User: The target is the Yippee domain-containing protein from the Fusarium fujikuroi species complex.

Target sequence: MCSIVTINFYCKRCGTYLGNTVEDRKCAAARLGGRNYHRRGPERRTETYRLKWTDCDDCQYEYSVYCDAIRSGISYPIPNPPFN

Starting antibody Fv, numbered sequentially along each chain: VH: EVQLQESGPSLVKPSQTLSLTCSVTGDSFAYKMWSWIRKFPGNKLEYMGYISSLGVTLYHPSLKSRISITRDTSKNQHYLQLSSVTTEDTATYYCANGALSYWGEGTLVTVSA VL: DIVLTQSPATLSVTPGDSVSLSCRASQSVSNNLHWYQQKSHESPRLLIKYASTLVSGIPSRFSGSGSGTDFTLSINSVETEDFGMYFCQQFRTPSLTFGGGTKLEIK

Model: All structures and binding effects here are model predictions, not experimental findings.

User: What does heavy-chain Y31W/K32H/S52N do?

Model: Computed binding goes down sharply. In the starting design, heavy-chain Lys32 forms a salt bridge with target Asp58, Tyr31 rests against target Cys14 and Pro81, and Ser52 hydrogen-bonds to target Tyr76. Shorter, mostly neutral histidine would struggle to replace that bridge, but the mutant has no reliable placement to check.

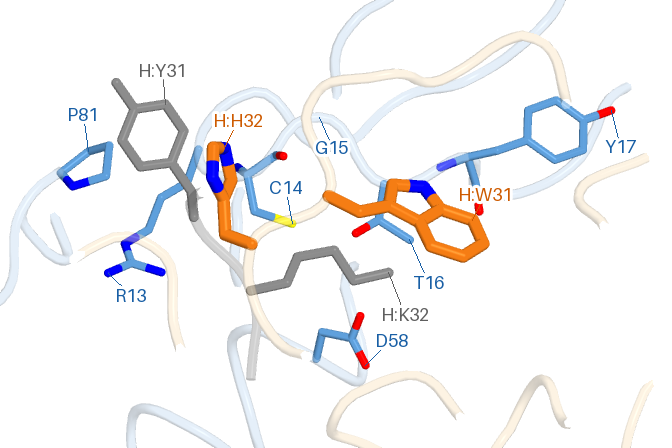
Heavy-chain K32H/Y31W near target Cys14, Asp58 and Pro81, with old side chains gray, new ones orange and target residues blue. Each close-up shows one of several predicted models, with close polar atoms joined by dashes; the text follows the consensus of the predictions, so the two can differ.

User: And heavy-chain Y31N/G98N with light-chain K49I?

Model: This mutant is expected to be a much weaker binder, with its position unresolved. Isoleucine cannot keep light-chain Lys49's salt bridge to target Asp57. Heavy-chain Asn31 also gives up a ring, while Asn98 may crowd target Asp58 and Tyr61.

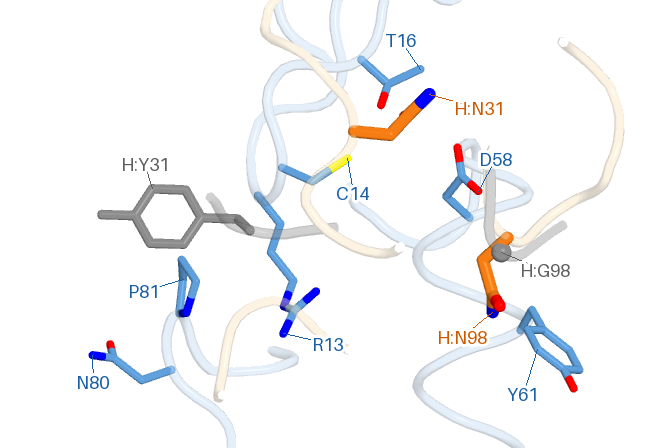
Heavy-chain Y31N/G98N overlaid on the earlier pose, near target Cys14, Asp58 and Tyr61.

User: What about heavy-chain A30R/Y31R/L54V?

Model: Computed binding is essentially unchanged. Heavy-chain Arg30 makes no lasting contact, and Arg31 keeps target Pro81 but loses Cys14. Heavy-chain Val54 retains target Tyr76 and Pro77 and adds Pro79, while Ser28 lets go of target Cys14 and Gly15. Gains and losses may cancel.

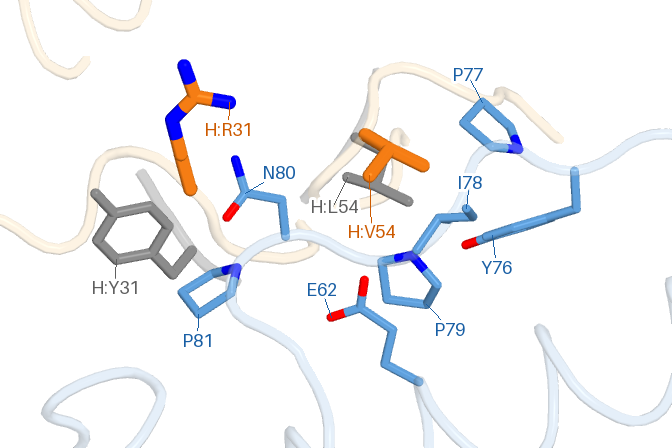
Heavy-chain L54V/Y31R beside target Tyr76, Pro77, Pro79 and Pro81.

User: How does heavy-chain D27E/S52T with light-chain Y50G fare?

Model: It is predicted to bind about as well as the start, which remains the working design. Heavy-chain position 27 and light-chain position 50 only grazed the target to begin with. Heavy-chain Thr52 drops the hydrogen bond to target Tyr76, perhaps offset by a new one from heavy-chain Tyr102 to the backbone of target Tyr17.

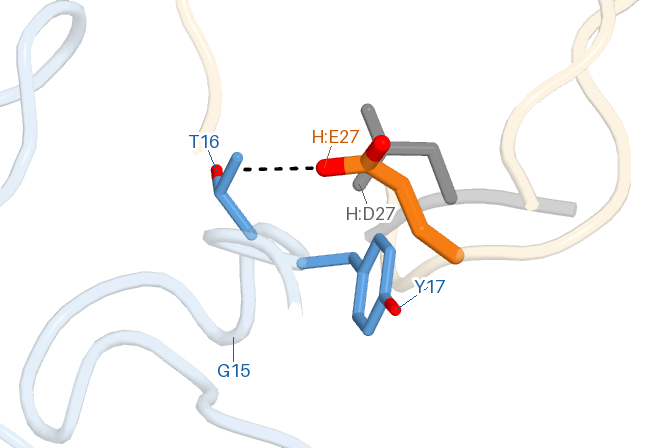
Heavy-chain D27E beside target Gly15, Thr16 and Tyr17.

User: Heavy-chain M33K/S52H with light-chain P94Q?

Model: These edits are predicted to impair binding severely. Heavy-chain Met33 lay against target Tyr61 and Glu62, and light-chain Pro94 against target Val65 and Asp68. Charged or polar replacements may suit this helix face poorly, though the new contacts are uncertain.

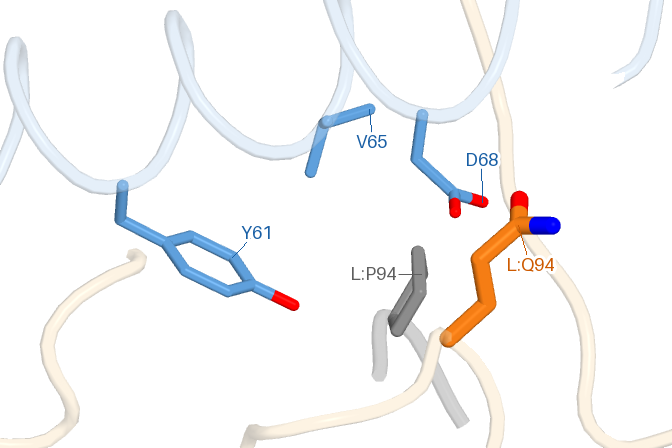
Light-chain P94Q overlaid on the earlier pose, near target Tyr61, Val65 and Asp68.

User: What happens with heavy-chain Y50F/S52V/L54I?

Model: Computed binding goes down, and no dependable pose emerges. Heavy-chain Phe50 and Ile54 are conservative swaps, but Val52 lacks the hydroxyl that bonded to target Tyr76. Threonine lost that bond without a net cost, so the bond alone is an incomplete explanation.

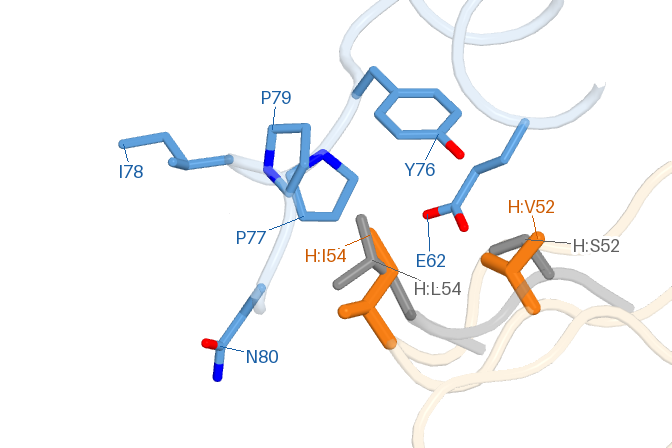
Heavy-chain L54I/S52V near target Glu62, Tyr76 and Pro77.

User: And heavy-chain S28E/L54F/V56T?

Model: The mutant is predicted to bind more weakly. Heavy-chain Ser28 bonded to the backbone of target Cys14, while Leu54 and Val56 covered target Tyr76 and Pro77. A bulky ring and a polar threonine may fit that patch less well, but the placement is too uncertain to tell.

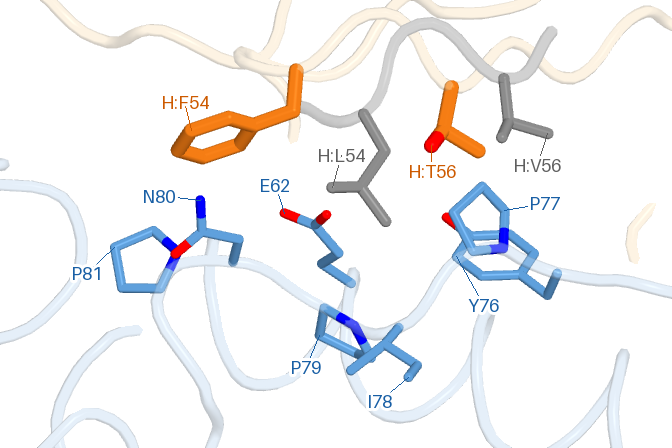
Heavy-chain L54F/V56T overlaid on the earlier pose, beside target Tyr76 and Pro77.

User: What does heavy-chain N97I do alone?

Model: Computed binding falls steeply. Heavy-chain Asn97, in CDR-H3, hydrogen-bonds to target Asp58, which isoleucine's side chain cannot do. The mutant's pose is unreliable, but this lone edit suggests the carboxylate needs a polar partner here.

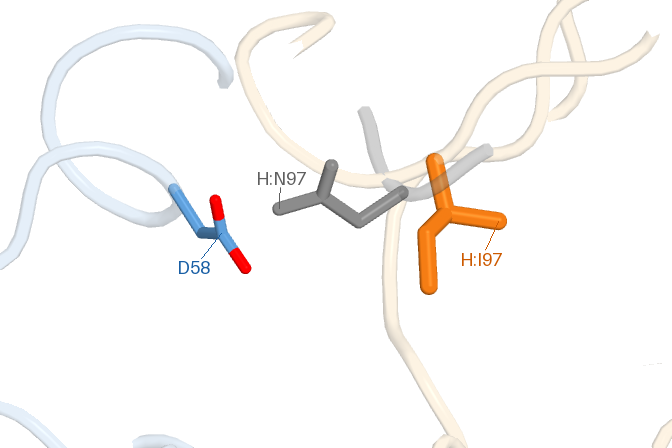
Heavy-chain N97I beside target Asp58.

User: How about heavy-chain Y31R/S52T/L54V?

Model: This combination is predicted to improve binding, and it becomes the working design. Heavy-chain Arg31 still touches target Cys14 and Pro81, Thr52 bonds to target Tyr76, and Val54 covers target Tyr76 and Pro77. These preserved contacts do not explain the gain, and each edit has already appeared in a neutral mutant.

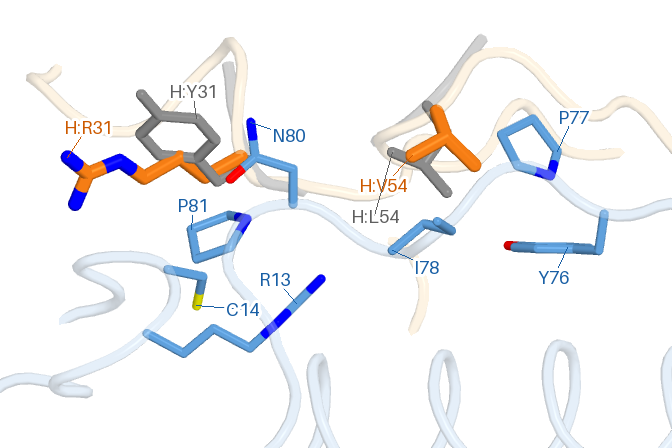
Heavy-chain L54V/Y31R near target Cys14, Tyr76, Pro77 and Pro81.

User: What comes of adding heavy-chain S28D/M33F/G98I?

Model: It is expected to be a far weaker binder, with no clear placement. Heavy-chain Gly98 now bonds through its backbone to target Asp58, a close approach that isoleucine could obstruct. Rigid Phe33 may also fit target Tyr61 and Glu62 less well than flexible methionine.

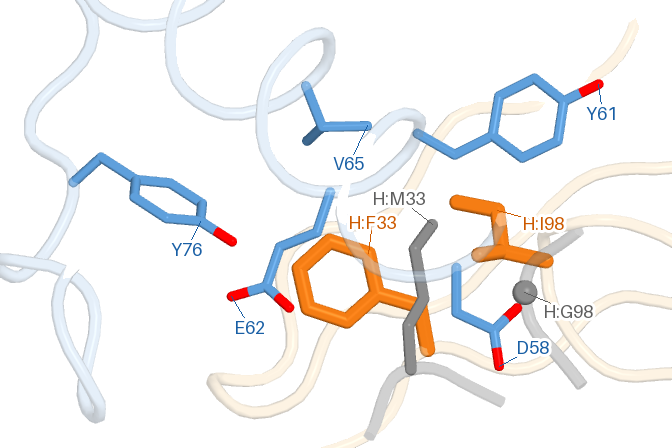
Heavy-chain M33F/G98I near target Asp58, Tyr61 and Glu62.

User: Heavy-chain N97S/Y102W with light-chain K49Y?

Model: Computed binding goes down. Heavy-chain Ser97 keeps the hydrogen bond to target Asp58 but loses the packing, and Trp102 leans on target Tyr17 instead of bonding to its backbone. Light-chain Tyr49 gives up the salt bridge to target Asp57. New hydrogen bonds elsewhere apparently fail to compensate.

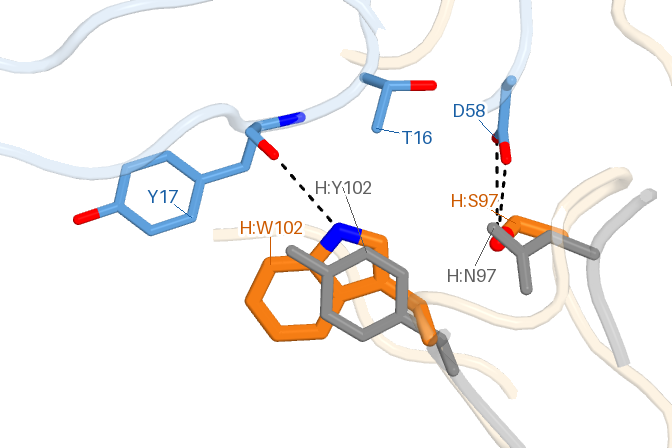
Heavy-chain Y102W/N97S near target Tyr17 and Asp58.

User: And heavy-chain R31G/Y50F/V56A?

Model: The mutant is predicted to bind much more weakly. Heavy-chain Gly31 only brushes target Cys14 and Pro81, and Ala56 no longer reaches target Pro77, while Phe50 still meets target Val65. Lost packing from the shortened side chains is a plausible cause.

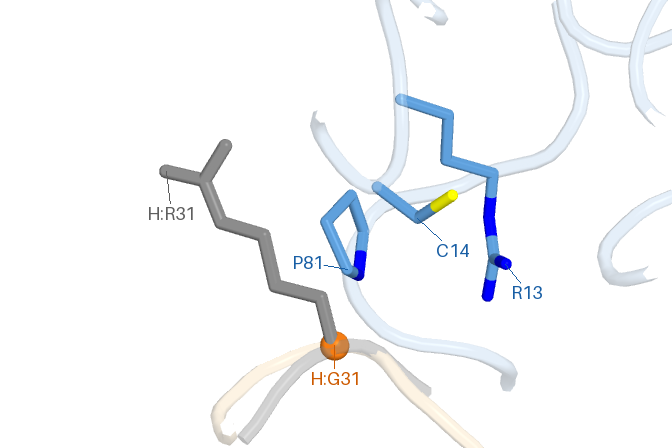
Heavy-chain R31G near target Arg13, Cys14 and Pro81.

User: What about heavy-chain S28N/N97Q with light-chain R92H?

Model: Computed binding goes up, so these edits join the working design. Heavy-chain Asn28 settles against target Cys14 and Gly15, which serine had only skimmed. The longer Gln97 hydrogen-bonds to both target Thr16 and Asp58, perhaps standing in for heavy-chain Lys32, which loses its links to them. Light-chain position 92 makes no steady contact either way. No single edit can be credited.

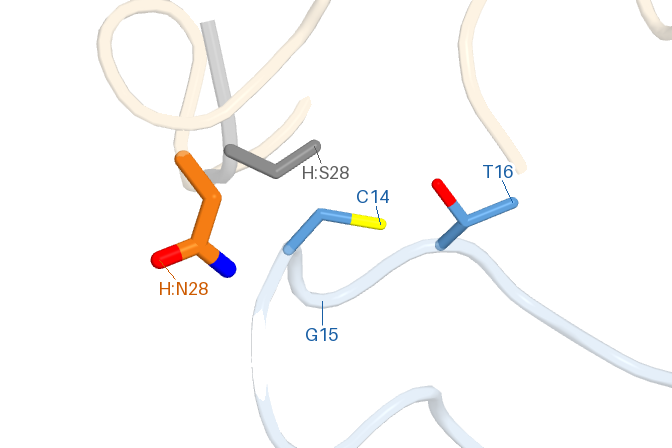
Heavy-chain S28N beside target Cys14, Gly15 and Thr16.

User: What does light-chain F91W do?

Model: It is predicted to bind more tightly and is carried forward. Light-chain Phe91, in CDR-L3, touched target Tyr61, whereas tryptophan also reaches target Asp57 and Gln60. As the only edit, it earns the credit, probably because its larger ring covers more of the helix.

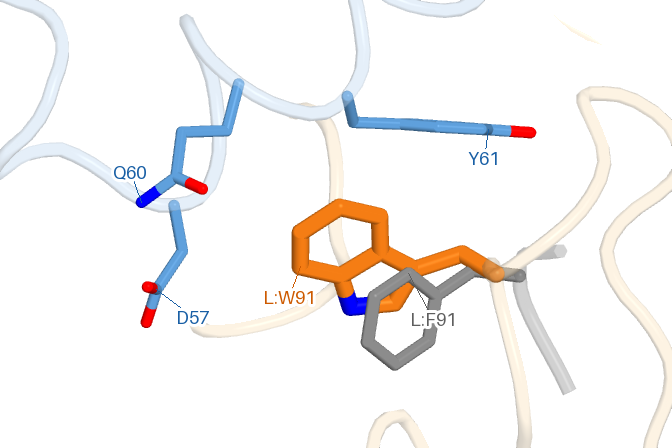
Light-chain F91W beside target Asp57, Gln60 and Tyr61.

User: How does heavy-chain K32R/A99G/S101G fare?

Model: These edits are predicted to impair binding heavily, leaving the pose uncertain. Heavy-chain Lys32 sat against target Cys14, and Ala99 touched target Tyr61 while its backbone bonded to Asp58. The glycines may loosen CDR-H3, or the bulkier arginine may crowd its site.

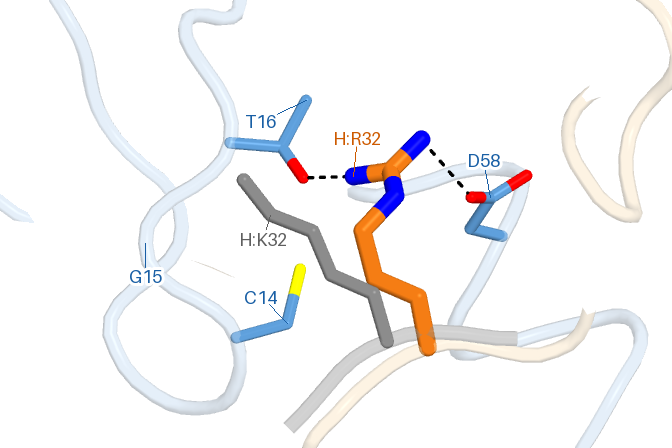
Heavy-chain K32R near target Cys14, Thr16 and Asp58.

User: And heavy-chain V54N/V56S with light-chain Y50N?

Model: This is expected to be a weaker binder. Heavy-chain Asn54 gains a hydrogen bond to the backbone of target Pro77 but loses Pro79, and Ser56 loses Pro77. Light-chain Tyr50 now bonds to and rests on target Asp57, which asparagine hardly reaches. The added polar contacts seem not to repay those losses.

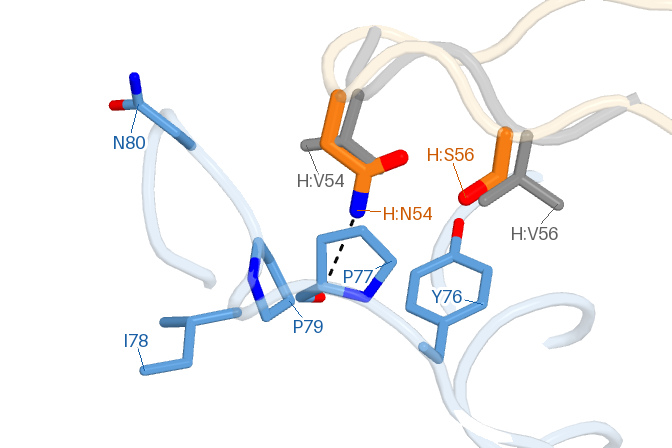
Heavy-chain V54N/V56S beside target Tyr76, Pro77 and Pro79.

User: Which design is best overall, and what does this target want?

Model: The best carries heavy-chain S28N/Y31R/S52T/L54V/N97Q and light-chain F91W/R92H, and is predicted to bind far more tightly than the start.

Its sequence: VH: EVQLQESGPSLVKPSQTLSLTCSVTGDNFARKMWSWIRKFPGNKLEYMGYITSVGVTLYHPSLKSRISITRDTSKNQHYLQLSSVTTEDTATYYCAQGALSYWGEGTLVTVSA VL: DIVLTQSPATLSVTPGDSVSLSCRASQSVSNNLHWYQQKSHESPRLLIKYASTLVSGIPSRFSGSGSGTDFTLSINSVETEDFGMYFCQQWHTPSLTFGGGTKLEIK

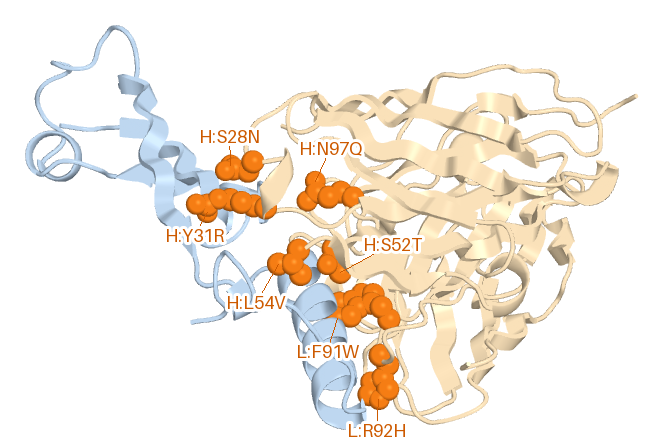
The final complex, with the target pale blue, the binder pale orange and changed side chains as orange spheres.

The predictions favor polar partners for the target's aspartates: a hydrogen-bonding amide at heavy-chain 97 for Asp58, and light-chain Lys49 and Tyr50 for Asp57. Around target Tyr61 and Val65, they favor a broad ring at light-chain 91, supported by heavy-chain Met33 and Tyr50 and light-chain Pro94. The target's Tyr76 and Pro77 patch seems to suit compact nonpolar valines at heavy-chain 54 and 56, with a small hydroxyl-bearing residue at 52. Heavy-chain Asn28 and a long side chain such as Arg31 cover target Cys14.

The clearest thing to avoid is a hydrophobic residue like isoleucine at heavy-chain 97. Less certainly, since they come in combined edits, the predictions disfavor replacing heavy-chain Gly98 or Met33, removing the charge at light-chain 49, and shrinking heavy-chain 31 or 56.